The binder covers a surface of a PqqD family protein, from an unclassified Bacteroidota, that is made of short strands, the loops joining them and parts of the neighbouring helices. All structures and binding outcomes here are predictions, and none has been checked by experiment.

Target sequence: MKSDYLNNDVIQRNPKLLSSQIDGETIMMNMHDGNYYGLNEIASRIWEVIEKPVEFNQLVETLLSEFDVEQETCTKDVSLFLKQLEQKKLIIVTNQNG

Starting nanobody: QVQLVESGGGLVQAGGSLRLSCAASGSISNIFPKGWYRQAPGKERELVAAIFSGGSTIYADSVKGRFTISRDNAKNTVYLQMNSLKPEDTAVYYCNFNLRLNSGLLTETKAYWGKGTPVTVSS

Backbone model:
């Protein structure tokens, strides 16, 4: 079990999910199981950034360029959020060896 | 402790109409979406239509223009008006209510399902 993300971990959306903007939220769902997840404005931006697979450090750098936040705070908050997404199988995280 | 009771299913000729109703019992707040799914024999259950708390709707492509989802929030009831029915609409139709569990970055729901109401469309 992973407690922290490595800079070169690749973050990507689970391709089995559909997502859409509904009533000012990003809504994620599987068309078959009836479960729904919502993302607020900040979380929606993270979801947009990972539309294509991205390394963890690039995700953090992108957010630092867009939001007025310290690097340590951004890294911690993004990591906690990604752990929630991973636990719910909403994203796939791939450790690169190389 | 939410119970969903569906009604309105049955046998109908192609081209006909049916109106499904689903009433929720118990105390319900923070409902995120309400919707209808269907499952035909040998197929996975699929979304038919959903209505969200702000009134926005989504429909499966196969039913757009023929089916209309609506709600009566005072009665905790969701409806599915099914017009121009086709044999491929034959399925067990399930209503689905989602109770929002939290707020913040990631919002999760708890799904509640009805027992299903069979719809058969004969040629």
């Amino acid at each position: 079990m992973k407690s922290d993300y490595l800079n070169n971990d690749v973050i990507q959306r689970n391709p089995k999910l559909l997502s859409s903007q509904i009533d000012g939220e990003t809504i994620m769902m599987n068309m078959h199981d009836g479960n729904y997840y919502g993302l607020n404005e900040i979380a929606s931006r993270i979801w947009e950034v990972i539309e294509k697979p991205v390394e963890f450090n690039q995700l953090v750098e992108t957010l630092l360029s867009e939001f007025d936040v310290e690097q340590e705070t951004c890294t911690k908050d993004v990591s906690l959020f990604l752990k929630q997404l991973e636990q719910k199988k909403l994203i796939i995280v791939t450790n690169q060896n190389g | 402790q939410v119970q969903l009771v569906e009604s309105g299913g049955g046998l109908v000729q192609a081209g006909g109409s049916l109106r499904l109703s689903c009433a929720a019992s118990g105390s319900i707040s923070n409902i995120f979406p309400k919707g209808w799914y269907r499952q035909a024999p040998g197929k996975e259950r699929e979304l038919v239509a959903a209505i969200f708390s702000g009134g926005s709707t989504i429909y499966a492509d196969s039913v757009k223009g023929r089916f209309t989802i609506s709600r009566d929030n005072a009665k905790n009831t969701v409806y599915l008006q099914m017009n121009s029915l086709k044999p491929e609409d034959t399925a067990v139709y399930y209503c689905n209510f989602n109770l929002r569990l939290n707020s913040g970055l990631l919002t999760e729901t708890k799904a509640y399902w009805g027992k299903g109401t069979p719809v058969t469309v004969s040629s």

Numbering runs sequentially along each chain, without an antibody scheme. The nanobody's CDR3 lies along target residues G34 to N40 and reaches the helices, while CDR1 and CDR2 sit by target I22, I27 and Y36. Each mutant is made from, and compared with, the best design so far, the template.

## R100K, G104V and L105T

Together, R100K, G104V and L105T in CDR3 sharply weaken predicted affinity. In the template, R100 pairs with target E25, G104 grazes target N40, and L105 rests against the target's I42, A43 and F81. The mutant cannot be placed reliably. Threonine probably fills that hydrophobic patch poorly, but the replacements cannot be judged separately.

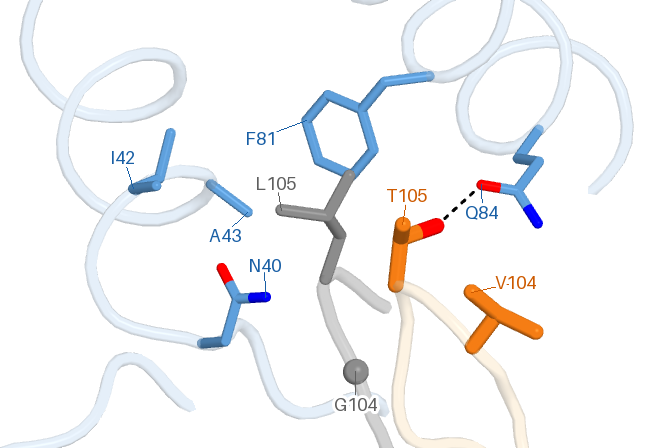
L105T and G104V near target N40, I42, A43 and F81, with old side chains gray, new ones orange and target residues blue. Only one of the repeated predictions is pictured each time, with dashes for its possible hydrogen bonds; the text follows the consensus of the predictions, so the two can differ.

## S56H

Following S56H in CDR2, the binder is predicted to bind about as strongly as before, and the template stays. Serine's hydrogen bond to target D23 gives way to histidine packing against target I22, while binder F32 loses touch with target I27. The serine's bond appears replaceable.

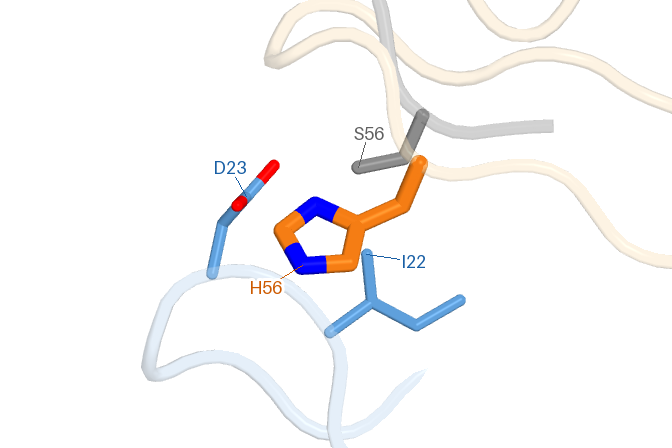
S56H beside target I22 and D23.

## R100Y and T107H

What R100Y and T107H do to modelled binding is weaken it. Tyrosine gives up the salt bridge to target E25 and only brushes target I27. Histidine keeps the backbone hydrogen bond to target G38, but binder N98 loses its bond to target G34. The missing charge pair is a plausible cause, though untested alone.

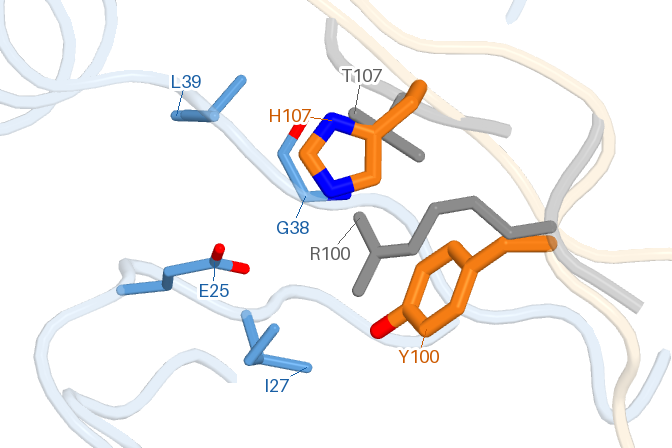
T107H and R100Y with target E25, I27, G38 and L39.

## P33A, G104N and T107D

With P33A, G104N and T107D, computed affinity is far below the template's. CDR1's P33 normally leans on target Y36, and T107 pairs with the backbone of target G38. No dependable pose emerges. Aspartate might be repelled by nearby target E25, though either other replacement could be responsible.

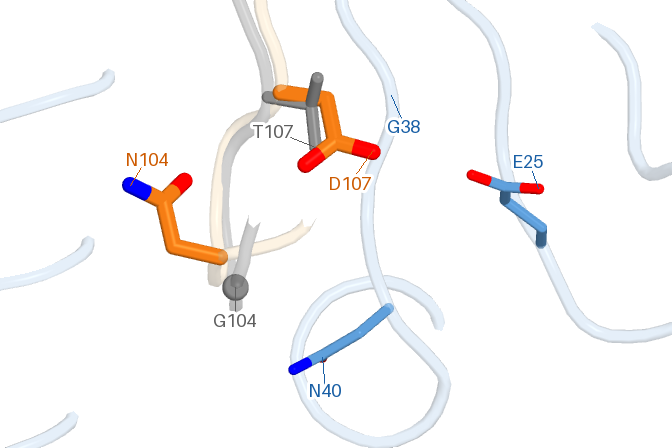
T107D and G104N with target E25, G38 and N40.

## T107S

T107S amounts to a predicted improvement, and it becomes the template. Serine preserves the main-chain pairing with target G38 and adds another hydrogen bond to that backbone. Dropping threonine's methyl group presumably lets the hydroxyl turn toward the strand.

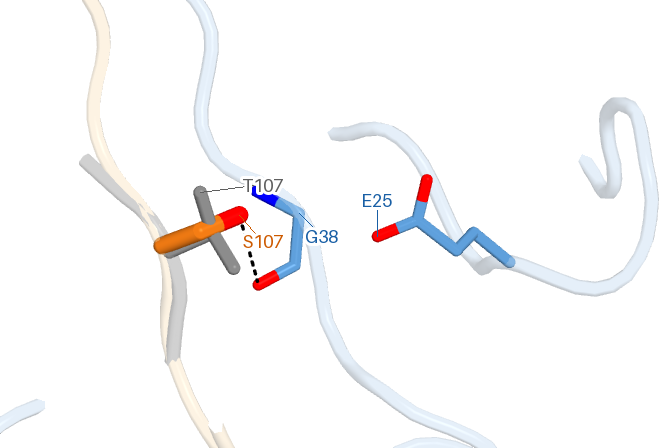
T107S with target E25 and G38.

## N96Y, S107M and E108Q

N96Y, S107M and E108Q, all in CDR3, greatly lower predicted affinity. The mutant has no trustworthy pose. Tyrosine adds bulk where N96 skims target G34 and Y36, methionine removes the hydroxyl by target G38, and glutamine removes the charge that pairs with target K88. Any of these could contribute.

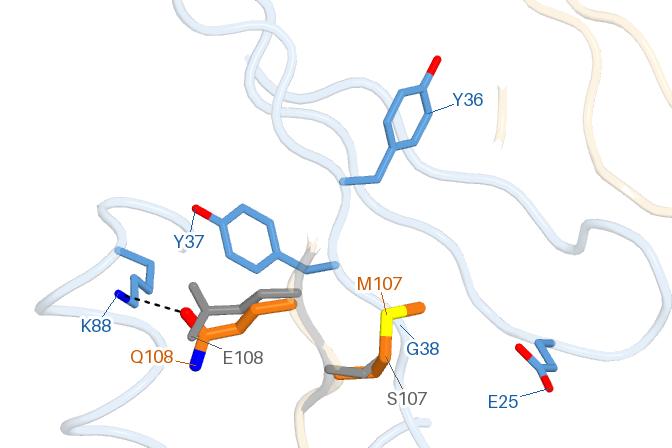
S107M and E108Q with target E25, Y36, Y37, G38 and K88.

## L106F and A111V

After L106F and A111V, the binder is expected to bind much more weakly. L106 nestles among the target's Y37, L39, Q84, L85 and L90, and phenylalanine keeps most of these, trading Q84 for K88. Valine, like alanine, only skirts the target loop around G34. Binder N98 loses its bond to G34, but the contacts hardly explain so large a drop.

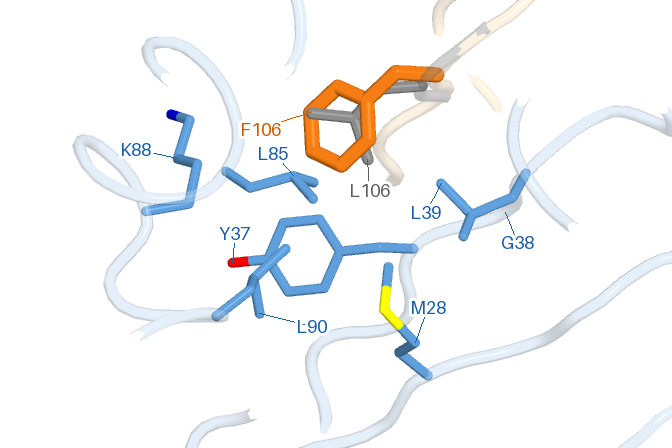
L106F among target Y37, L39, L85, K88 and L90.

## A111L

On its own, A111L severely weakens computed binding. Alanine lightly touches target G34 and N35, and with leucine the complex is no longer modelled with confidence. A branched hydrophobic group probably suits this polar loop badly.

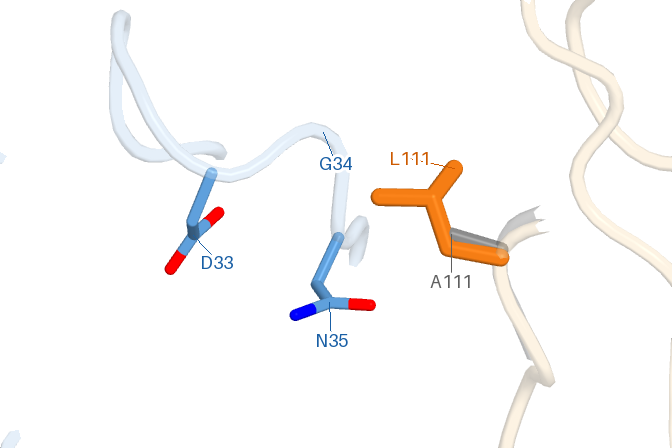
A111L near target D33, G34 and N35, with the mutant laid onto the earlier design's pose.

## N98Q

The N98Q mutant's predicted affinity is much lower than the template's. Glutamine still bonds to the backbone of target G34 and lies against target Y36, though framework R45 loses its bond to target H32. The longer side chain may nudge the binder out of position, but the contacts leave the size of the loss unexplained.

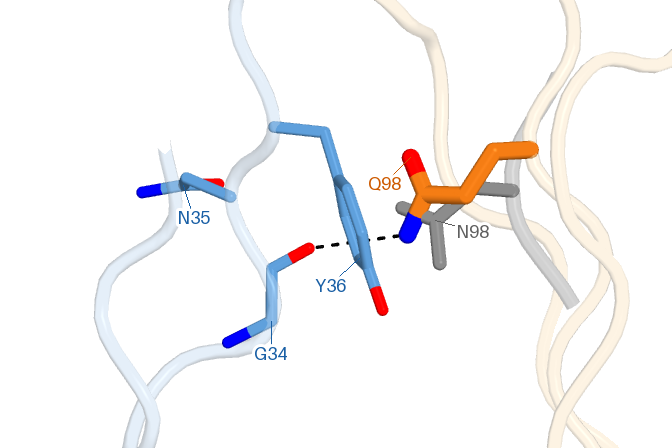
N98Q with target G34, N35 and Y36.

## G104L

G104L is a major setback in the prediction. In this template, glycine makes a backbone hydrogen bond with target N40. Leucine makes no lasting contact, and neighbouring L105 lets go of target I42. The loop likely needs glycine's backbone freedom, or its small size, to seat the next residue.

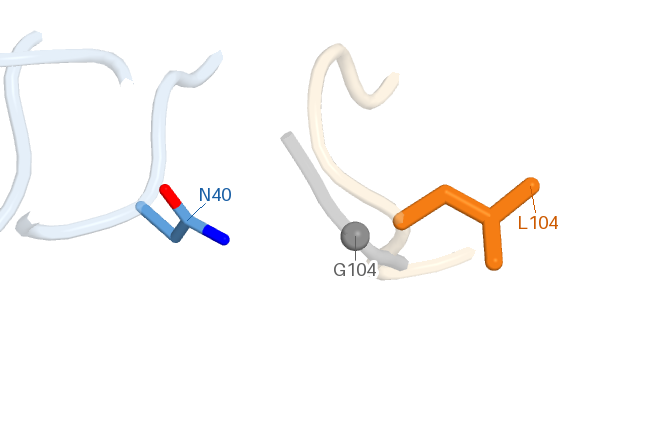
G104L beside target N40.

## P33N, L105M and A111R

The combination of P33N, L105M and A111R improves predicted affinity and becomes the template. Asparagine still rests on target Y36 and now hydrogen-bonds to it. Methionine keeps leucine's contacts with target I42, A43 and F81 and also packs against target N40. Arginine bonds to target N35 and the backbone of target D33, suggesting that polarity, more than size, is what this loop asks of position 111.

Binder S107 and T109 each give up a hydrogen bond, and no single replacement can be credited with the net gain.

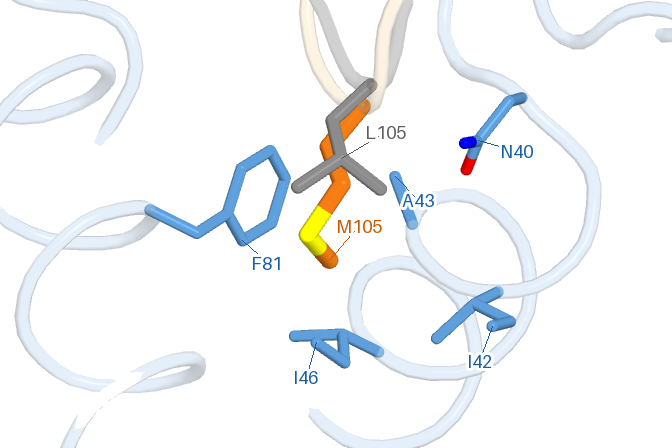
L105M with target N40, I42, A43, I46 and F81.

## K34M and S56G

Following K34M and S56G, the binder is predicted to bind more strongly, and both are carried forward. CDR1 position 34 makes no persistent target contact with either side chain. Glycine 56 bonds to target D23 through its backbone, in place of serine's bond. Binder I58 gains target I22 and binder Y37 gains target H32, while binder N33 loses its bond to target Y36. CDR2 may be settling closer, though K34M could help indirectly.

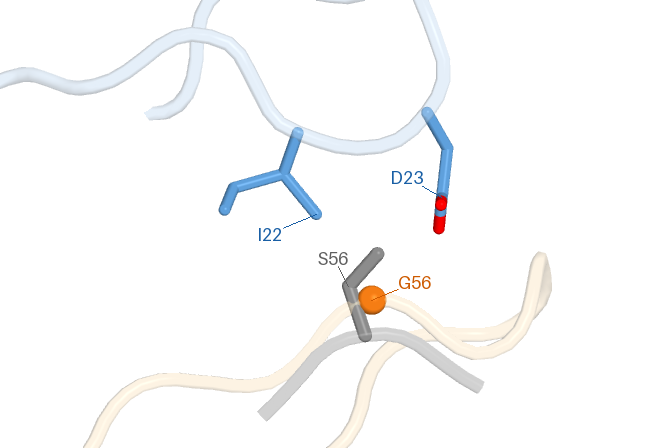
S56G beside target I22 and D23.

## N98S

The modelled effect of N98S is to weaken binding. Serine loses the hydrogen bond to target G34 and scarcely reaches target Y36. With the longer glutamine also faring poorly, asparagine seems to hold its amide at just the distance this site requires.

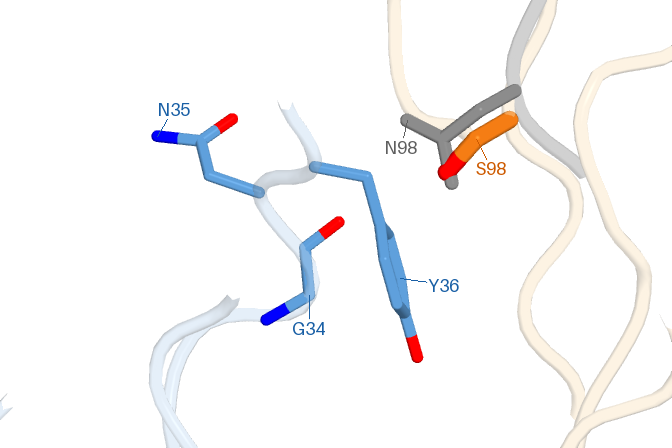
N98S with target G34, N35 and Y36.

## G55R, G104T and L106N

For G55R, G104T and L106N together, predicted affinity falls far below the template's. No convincing pose remains. CDR2's G55 had bonded to target D23 through its backbone, G104 had grazed target N40, and L106 had packed against the target's Y37, Q84 and L85. Losing two glycines and a hydrophobic anchor offers several possible causes.

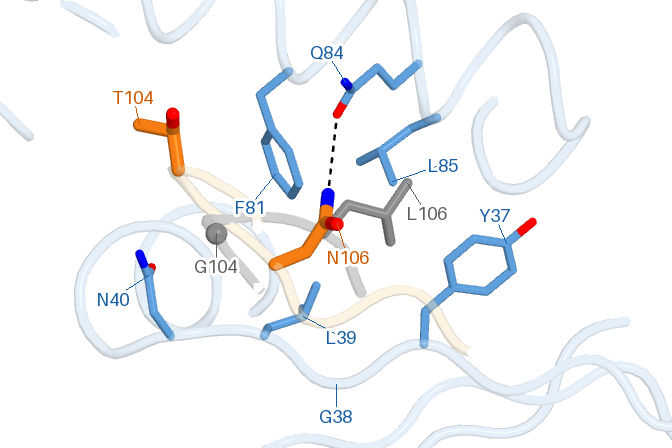
L106N and G104T with target Y37, N40, F81, Q84 and L85.

## L106D

L106D alone is a large predicted setback. The mutant finds no reliable placement. Aspartate puts a short, charged side chain where leucine meets target Y37, Q84 and L85, and burying that charge is probably costly even with target K88 nearby.

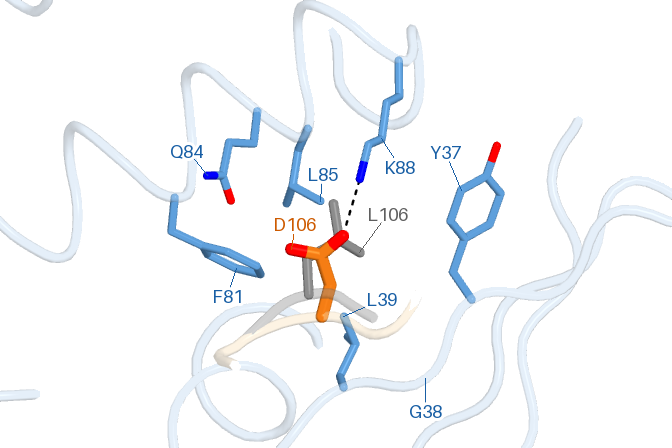
L106D among target Y37, L39, F81, Q84, L85 and K88.

## F32Y, E108N and R111H

F32Y, E108N and R111H markedly reduce computed affinity. CDR1's new tyrosine stays on target I27 and Y36 but exchanges target G38 for E25. Asparagine loses the salt bridge to target K88 and most contact with target Y37. Histidine keeps a bond to target N35 but not to D33. The thinner polar network along CDR3 is a reasonable, unproven explanation.

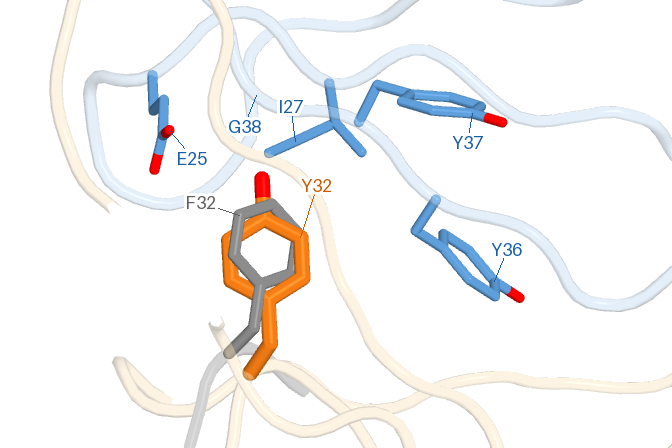
F32Y with target E25, I27, Y36, Y37 and G38.

## G55A, R100E and G104A

With G55A, R100E and G104A, the binder is expected to bind far more weakly. Alanine 55 loses the backbone bond to target D23. Glutamate 100 drops out of contact, as one would expect from an acid facing target E25. Alanine 104 still just brushes target N40. Charge reversal and loss of the glycines could each matter.

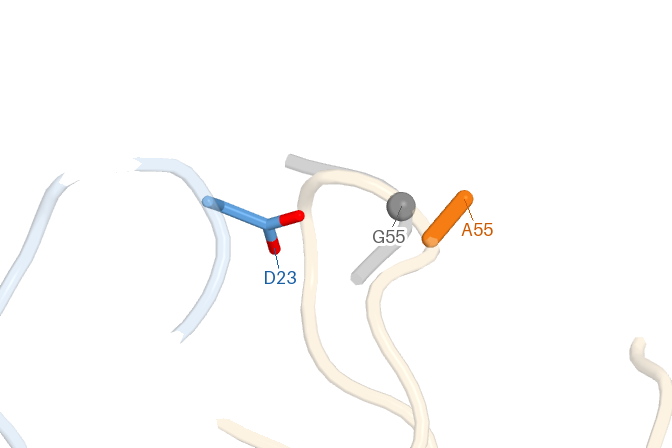
G55A beside target D23.

## N33E, F52P and G54A

What N33E, F52P and G54A do to predicted binding is weaken it drastically. The pose becomes uncertain. In the template, N33 touches target Y36, CDR2's F52 covers target I22, I27 and Y36, and G54 bonds to target D23. Proline removes the aromatic ring and may distort CDR2, although its share cannot be isolated.

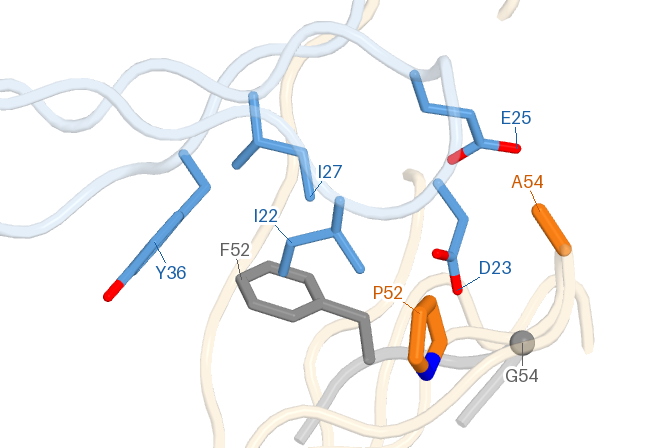
F52P and G54A with target I22, D23, E25, I27 and Y36.

## What this target wants

The best design is the template reached with K34M and S56G, which also carries T107S, P33N, L105M and A111R. It is predicted to bind far better than the starting nanobody, with a confidently modelled interface.

Final sequence: QVQLVESGGGLVQAGGSLRLSCAASGSISNIFNMGWYRQAPGKERELVAAIFSGGGTIYADSVKGRFTISRDNAKNTVYLQMNSLKPEDTAVYYCNFNLRLNSGMLSETKRYWGKGTPVTVSS

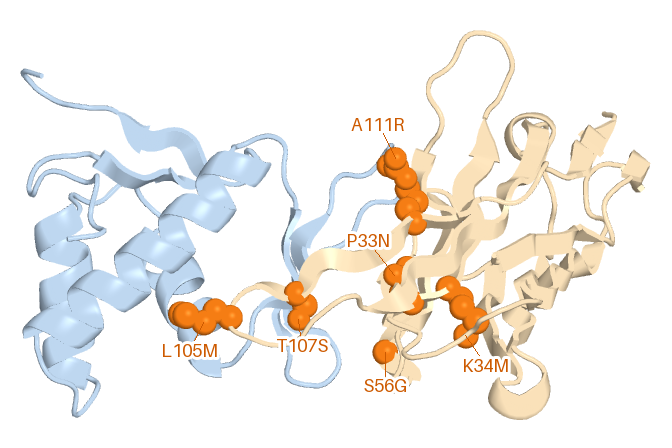
The whole final complex, with the target pale blue, the binder pale orange and side chains that differ from the start as orange spheres.

The predictions favor a CDR3 that pairs its backbone with target G38 and N40 and sets hydrophobic side chains against the helices: methionine or leucine at 105, and leucine at 106. Around these they favor glycine at 104, serine at 107 and asparagine at 98. R100 and E108 match the charges of target E25 and K88, and R111 suits the polar loop at target D33 and N35, though these were only changed in combinations.

Elsewhere, the favored design lays F32 and F52 on target I27 and Y36, and presents the backbone of glycines 54 to 56 to target D23. Framework Y37, E44, R45, L47 and W113, none of them varied, hold the target loop from M31 to G34.

The clearest things to avoid, by prediction, are a longer or shorter side chain at 98, bulk at 104, an acid at 106 and leucine at 111. Every mutant that replaces G104, removes either salt bridge or adds a side chain at 54 or 55 also scores below its template in the models, although most carry other replacements too.